The target was the bacterial tRNA threonylcarbamoyladenosine biosynthesis protein TsaE.

Target sequence: MLAFIQTWRELKINKKSIKGTIEETQNLAYEISNNISGGHLILLNGEMGSGKTQFVKFLCENLDVMNIVSSPSFLILNKYQTRKKFDIFHFDFYRLQDTRDLVEIGFFEILESNDALVIIEWADMFRELFLNKKNIIDIYFNFIKDNINLREITVTR

Starting minibinder sequence: SELKRRMFAALEDVDEAEFARLVKRVKTPAEKREFARVHVEVMRDMGYSDRDVDIMLQLLLPLL

Structure prediction before any mutation:
Amino acid sequence: MLAFIQTWRELKINKKSIKGTIEETQNLAYEISNNISGGHLILLNGEMGSGKTQFVKFLCENLDVMNIVSSPSFLILNKYQTRKKFDIFHFDFYRLQDTRDLVEIGFFEILESNDALVIIEWADMFRELFLNKKNIIDIYFNFIKDNINLREITVTR
Amino acid sequence: SELKRRMFAALEDVDEAEFARLVKRVKTPAEKREFARVHVEVMRDMGYSDRDVDIMLQLLLPLL
Repeated sequence: MLAFIQTWRELKINKKSIKGTIEETQNLAYEISNNISGGHLILLNGEMGSGKTQFVKFLCENLDVMNIVSSPSFLILNKYQTRKKFDIFHFDFYRLQDTRDLVEIGFFEILESNDALVIIEWADMFRELFLNKKNIIDIYFNFIKDNINLREITVTR
Repeated sequence: SELKRRMFAALEDVDEAEFARLVKRVKTPAEKREFARVHVEVMRDMGYSDRDVDIMLQLLLPLL
């Protein structure tokens, strides 16, 4: 009971939700990019078309990424170079069937690096990988009923 | 349902004593499944993410 109640209190305090158009997704991405570095983990969840990859594009824009940013859903991993002192690793778990495939691409070594910013789309598919991780920014993109141009974005830090 | 209403209020107010009373009433496997299902439903109604729901479900199941 104690661990349950303590965790529940933390979730209530740390949960923040915003509603808006694509401009609000951009504002959030810029705010987050100004406060992150190597060693941070960003988890992006939501339905297809909800704004996950667009968030990554805005984030990378503010981090001076020189690469074309796209979802790596078929390749599982894209690596981006920036002028900052860390590399950006952009994963997409959508097509991932077995976490053993992550070993072959060096995911677990990347995840433990203090020189890597790790961004994961569809992270809820294998949530157990992150239970003991710190420096997580957990983001959910939800459509708003009755307005296709609006999103509800929930951020837990 | 009555369980859903009481659970929502207990979680919203962080009323540990009321939540503990609700948990203590669970006796059968069918009641455990129903309690867990209602808990997921309440958290989603409150606007929590699937990650948060899973974290709390992992902490809840051993209590039932």

All structures and binding effects described here were predicted from computer models, not measured.

The first candidate carried R51N and was predicted to perform like the starting design, which remained the current lead. In binder helix 4, Arg51 had rested against the target's Arg127, putting two positive charges close together. Asparagine removed that pairing but made no steady contact, so the relief and the lost packing may have cancelled out.

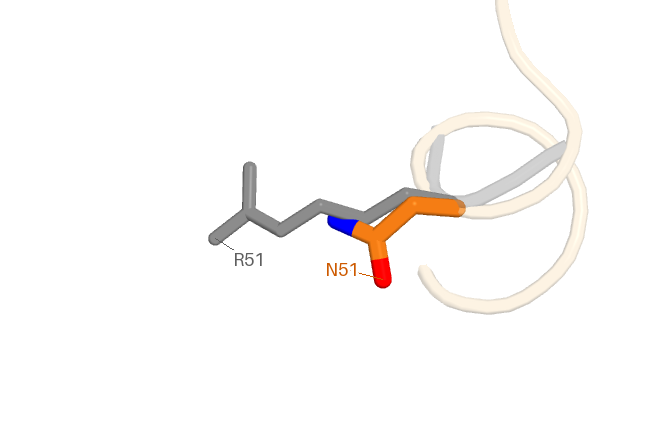
R51N, with no target residue near enough to draw; close-ups show the old side chain in gray, the new one in orange and target residues in blue. In every panel, a dashed line is a polar contact in that particular model; only those that persist from model to model count as bonds in the text.

With H39F in binder helix 3, the modelled complex was about as tight as the current lead's. Histidine and phenylalanine both lay against the target's Phe4, suggesting that either ring could serve there.

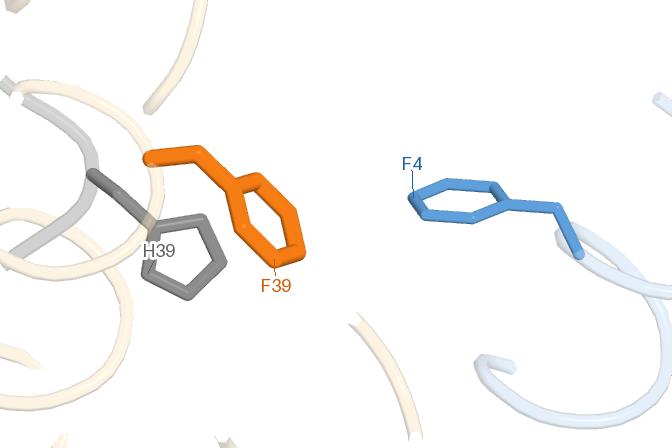
H39F beside the target's Phe4.

The binder loop mutation S49Y was predicted to be neutral for affinity. Serine had touched the target's Tyr140, but the variant could not be placed reliably, leaving the larger side chain's role unclear.

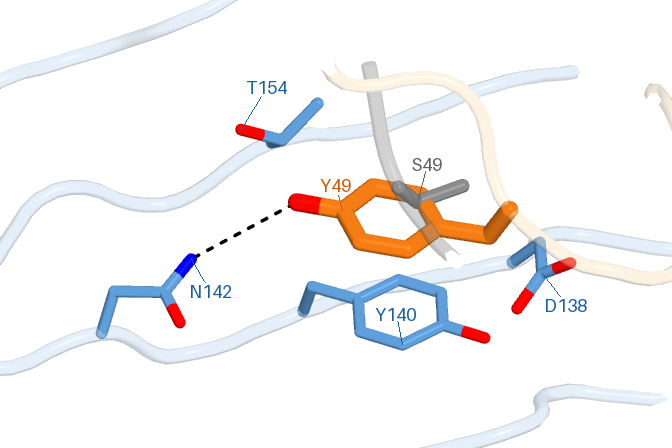
S49Y with the target's Asp138, Tyr140, Asn142 and Thr154.

L60R, in binder helix 4, was expected to weaken the complex. Leucine had packed against the target's Phe4. The variant's position was uncertain, but a charged side chain was plausibly a poor substitute at this hydrophobic contact.

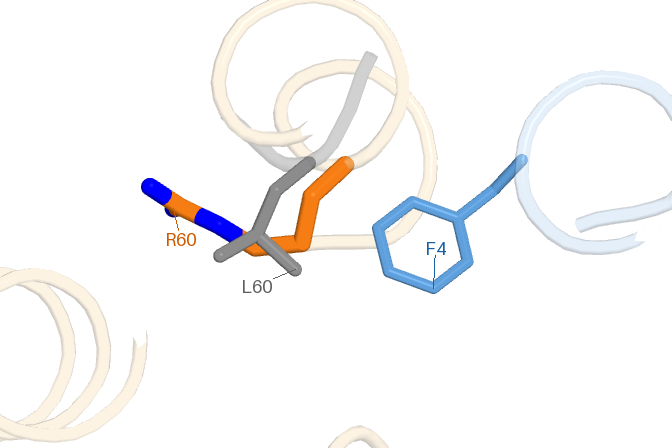
L60R overlaid on the earlier design's pose, beside the target's Phe4.

Next door, the L59F candidate was predicted to match the current lead. Both side chains contacted the target's Ala3, Phe4 and Thr7, so the larger ring reached no new partner.

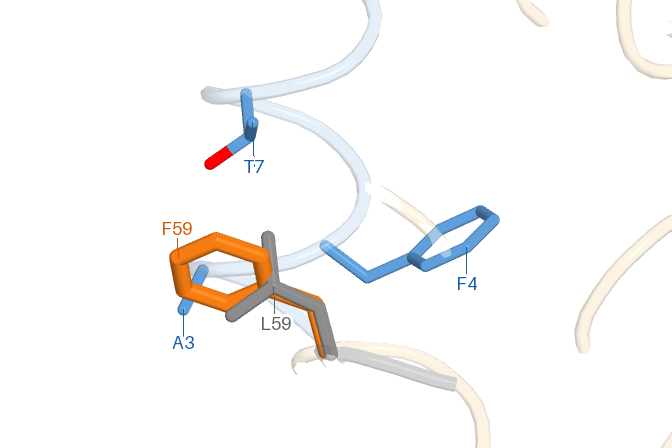
L59F with the target's Ala3, Phe4 and Thr7.

The complex bearing D50A was computed to be about as tight as before. Neither aspartate nor alanine at this spot in binder helix 4 held a steady target contact, and the starting design stayed the current lead.

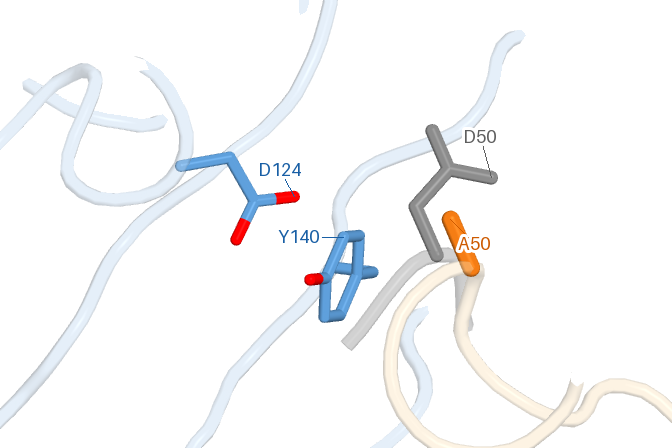
D50A with the target's Asp124 and Tyr140.

D52N, also in binder helix 4, brought a large gain in predicted affinity and became the current lead. Asparagine kept aspartate's contact with the target's Leu11 and added packing and a hydrogen bond to the target's Thr156. An amide is uncharged and can donate hydrogen bonds, which probably suited a site between a leucine and a threonine.

Nearby, binder Ser49 gained a hydrogen bond to the target's Asp138, while binder Asp50 and Arg51 settled against the target's Arg127 and Ile136, respectively. A salt bridge from binder Glu12 to the target's Lys12 was lost.

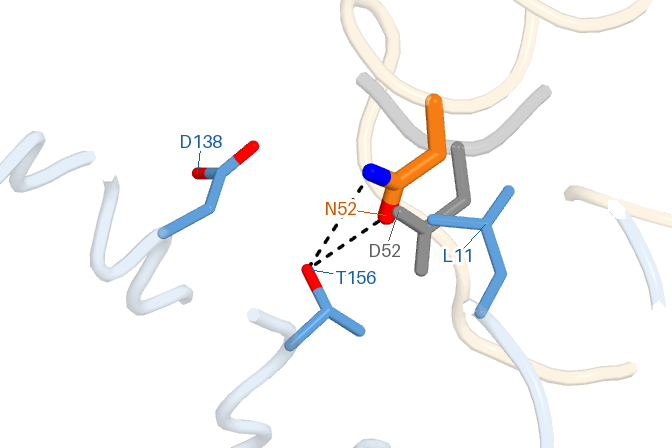
D52N with the target's Leu11, Asp138 and Thr156.

H39F, retried on top of D52N, was expected to leave the complex essentially unchanged. Either ring again met only the target's Phe4, and histidine stayed.

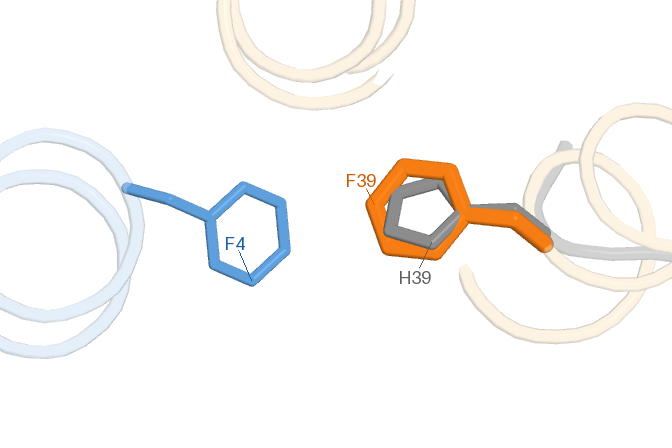
H39F in the D52N background, beside the target's Phe4.

The candidate with M46E in binder helix 3 was predicted to outperform the current lead and replaced it. Glutamate gave up methionine's packing against the target's Trp8 but kept the backbone hydrogen bond to the target's Lys15. A negative charge may have suited this lysine-bearing region, although the new side chain formed no salt bridge.

Elsewhere, binder Glu12 regained its salt bridge to the target's Lys12, and binder Asp50 gained packing and a backbone hydrogen bond with the target's Asp124. Binder Ser49 lost touch with the target's Tyr140.

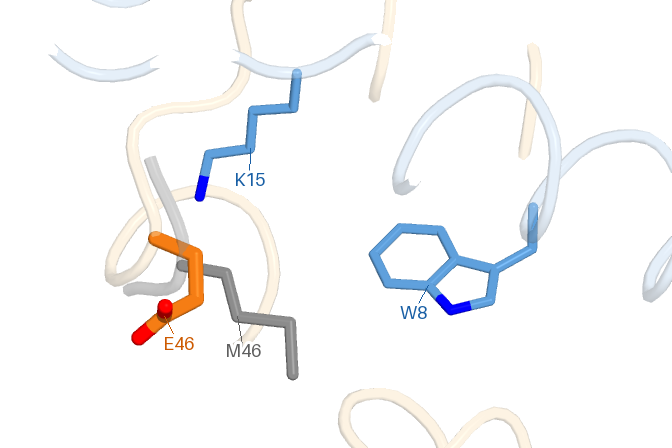
M46E with the target's Trp8 and Lys15.

Adding D50Y made the modelled complex far tighter, and this mutation joined D52N and M46E in the current lead. By then, binder Asp50 lay against the target's Asp124 and Arg127, bringing two negative charges together. Tyrosine lost the backbone hydrogen bond to the target's Asp124 but touched both residues without that repulsion. Binder Arg44 also gained packing and a hydrogen bond with the target's Tyr140, while binder Arg51 lost a backbone hydrogen bond to the target's Asp124.

Charge relief and the broad ring may both have helped. D50A had removed the same charge with no predicted benefit, but it offered no ring and came before this position had engaged the target.

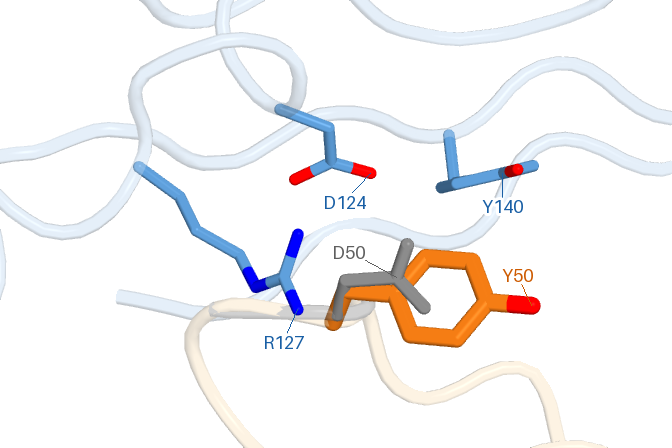
D50Y with the target's Asp124, Arg127 and Tyr140.

R51E sharply reduced predicted affinity. In the current lead, binder Arg51 packed against the target's Phe130 and Ile136, hydrogen-bonded to the backbone of that phenylalanine and formed a salt bridge with the target's Asp138. Glutamate kept none of this, and a new salt bridge from binder Arg44 to the target's Asp124 evidently did not compensate. The earlier tolerance of R51N probably reflected its setting, since arginine had not yet acquired these partners.

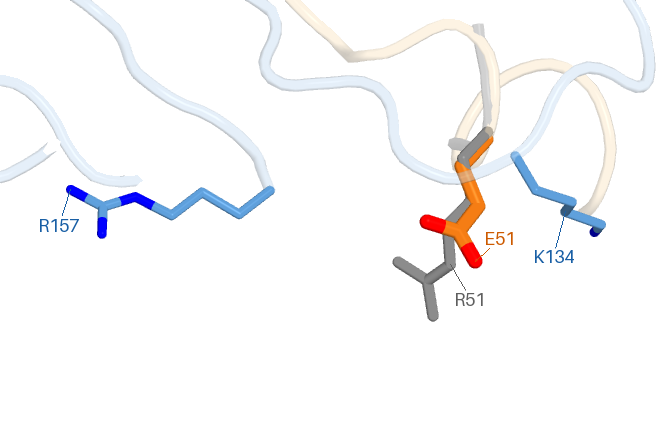
R51E with the target's Lys134 and Arg157.

E16D, in binder helix 2, was expected to make little difference to binding and was not kept. The shorter acid stayed against the target's Ile5 but exchanged contact with the target's Met1 for a salt bridge to its Arg9, apparently an even trade.

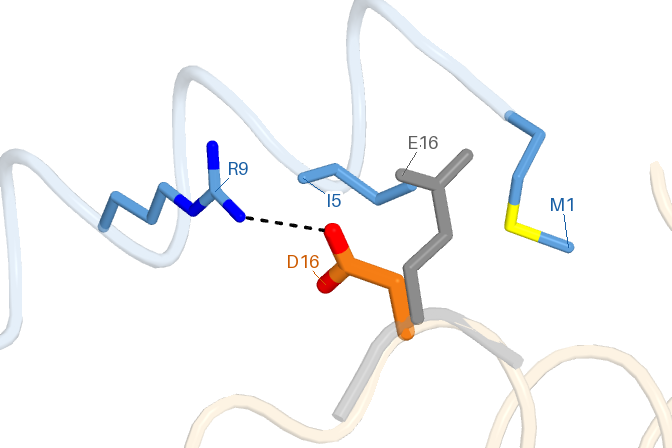
E16D with the target's Met1, Ile5 and Arg9.

The candidate with the binder loop mutation V14L was predicted to fall far short of the current lead. Valine had touched the target's Trp8 and Arg9, whereas leucine kept only the latter. Farther away, binder Arg44 and Arg51 lost their hydrogen bonds to the target's Tyr140 and Phe130, respectively. The extra bulk may have shifted how the whole binder sat.

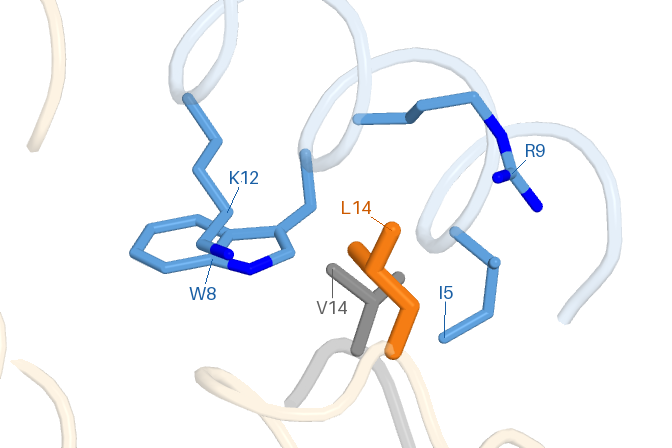
V14L with the target's Ile5, Trp8, Arg9 and Lys12.

With F19T in binder helix 2, the complex was computed to be far looser. Phenylalanine had rested against the target's Met1 and Phe4. No dependable binding arrangement emerged for the variant, but small, polar threonine probably could not cover that hydrophobic surface.

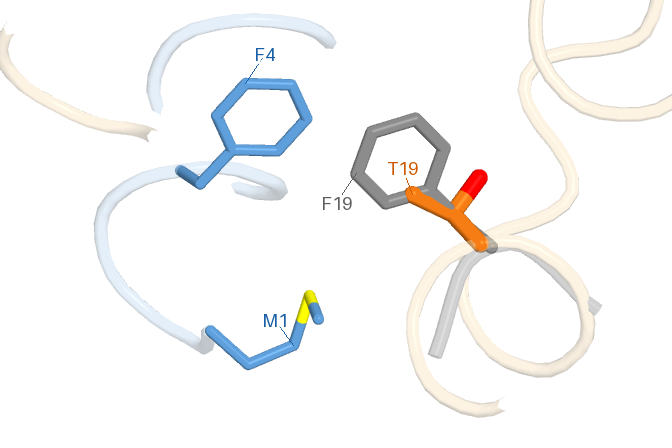
F19T overlaid on the earlier design's pose, with the target's Met1 and Phe4.

V23A, a turn along the same helix, was roughly neutral for predicted affinity and was not carried forward. Valine had packed against the target's Met1 and alanine only grazed it, suggesting that this contact contributed little.

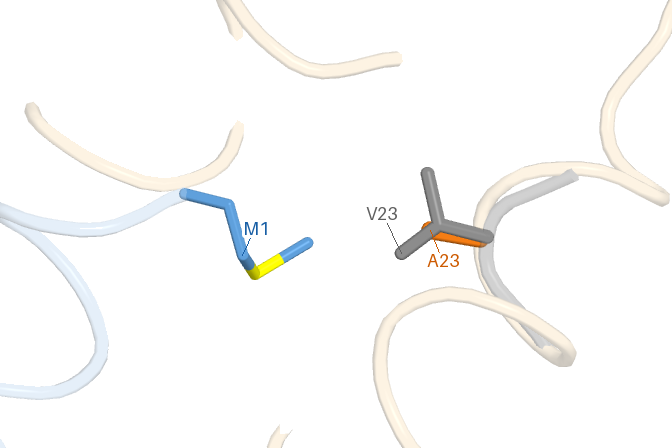
V23A beside the target's Met1.

E16S was expected to leave binding about the same, so the current lead stood. Serine retained contact with the target's Ile5 and lost its Met1. Together with E16D, this suggested that binder position 16 needed neither glutamate's length nor its charge.

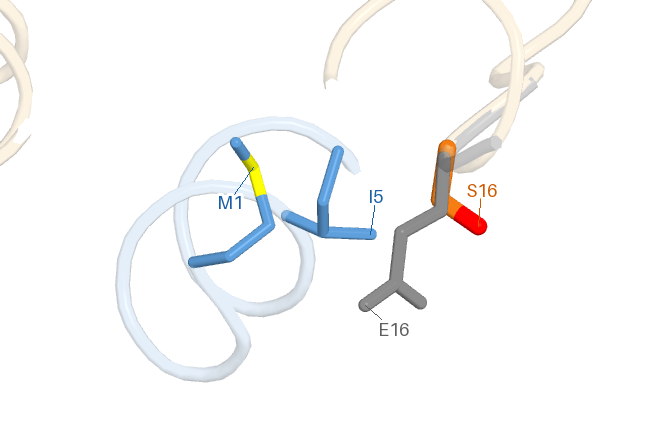
E16S with the target's Met1 and Ile5.

The F19Y candidate was predicted to underperform the current lead. Tyrosine met the target's Met1 and Phe4 just as phenylalanine had, so the local contacts did not explain the drop. Elsewhere, binder Arg44 lost the target's Tyr140 and binder Tyr48 lost the target's Thr156. Accommodating a hydroxyl at a hydrophobic patch may have nudged the binder out of place.

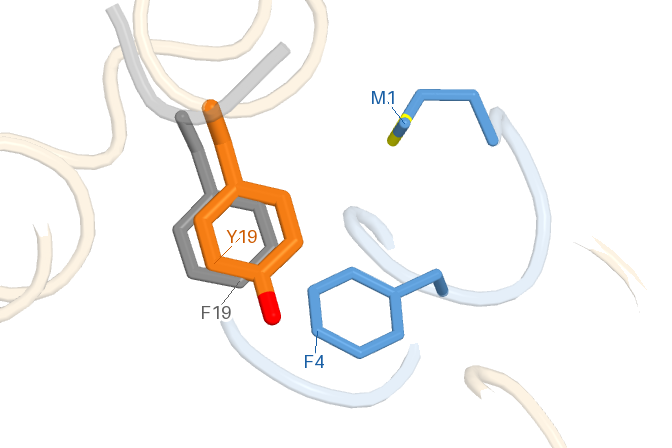
F19Y with the target's Met1 and Phe4.

The best design overall combined M46E, D50Y and D52N. It was predicted to bind far better than the starting design, with a confidently modelled interface.

Final sequence: SELKRRMFAALEDVDEAEFARLVKRVKTPAEKREFARVHVEVMRDEGYSYRNVDIMLQLLLPLL

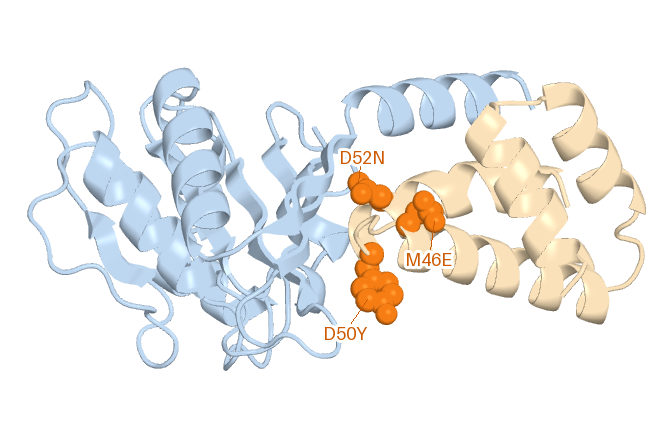
The final complex, with the target in pale blue, the binder in pale orange and the M46E, D50Y and D52N side chains as orange spheres.

The predictions favored a binder that covered the target's Met1, Phe4, Trp8 and Leu11 with largely hydrophobic side chains, including binder Leu11, Val14, Phe19, Met43, Tyr48, Met56, Leu59, Leu60 and Leu63. Among those mutated, the clearest preferences were for compact valine at 14, an aromatic ring without a hydroxyl at 19 and nonpolar leucine at 60. Binder positions 16, 23, 39 and 59 tolerated the substitutions tried.

The predicted gains came from the stretch spanning the end of binder helix 3 and the start of helix 4. There the models favored glutamate at 46 near the target's Lys15, tyrosine at 50 against its Asp124 and Arg127, and a neutral amide at 52 to hydrogen-bond with its Thr156. With those in place, they also favored keeping arginine at 51, paired with the target's Asp138. They argued against acidic side chains at binder positions 50 to 52, extra bulk at 14, and polar or charged replacements at 19 and 60.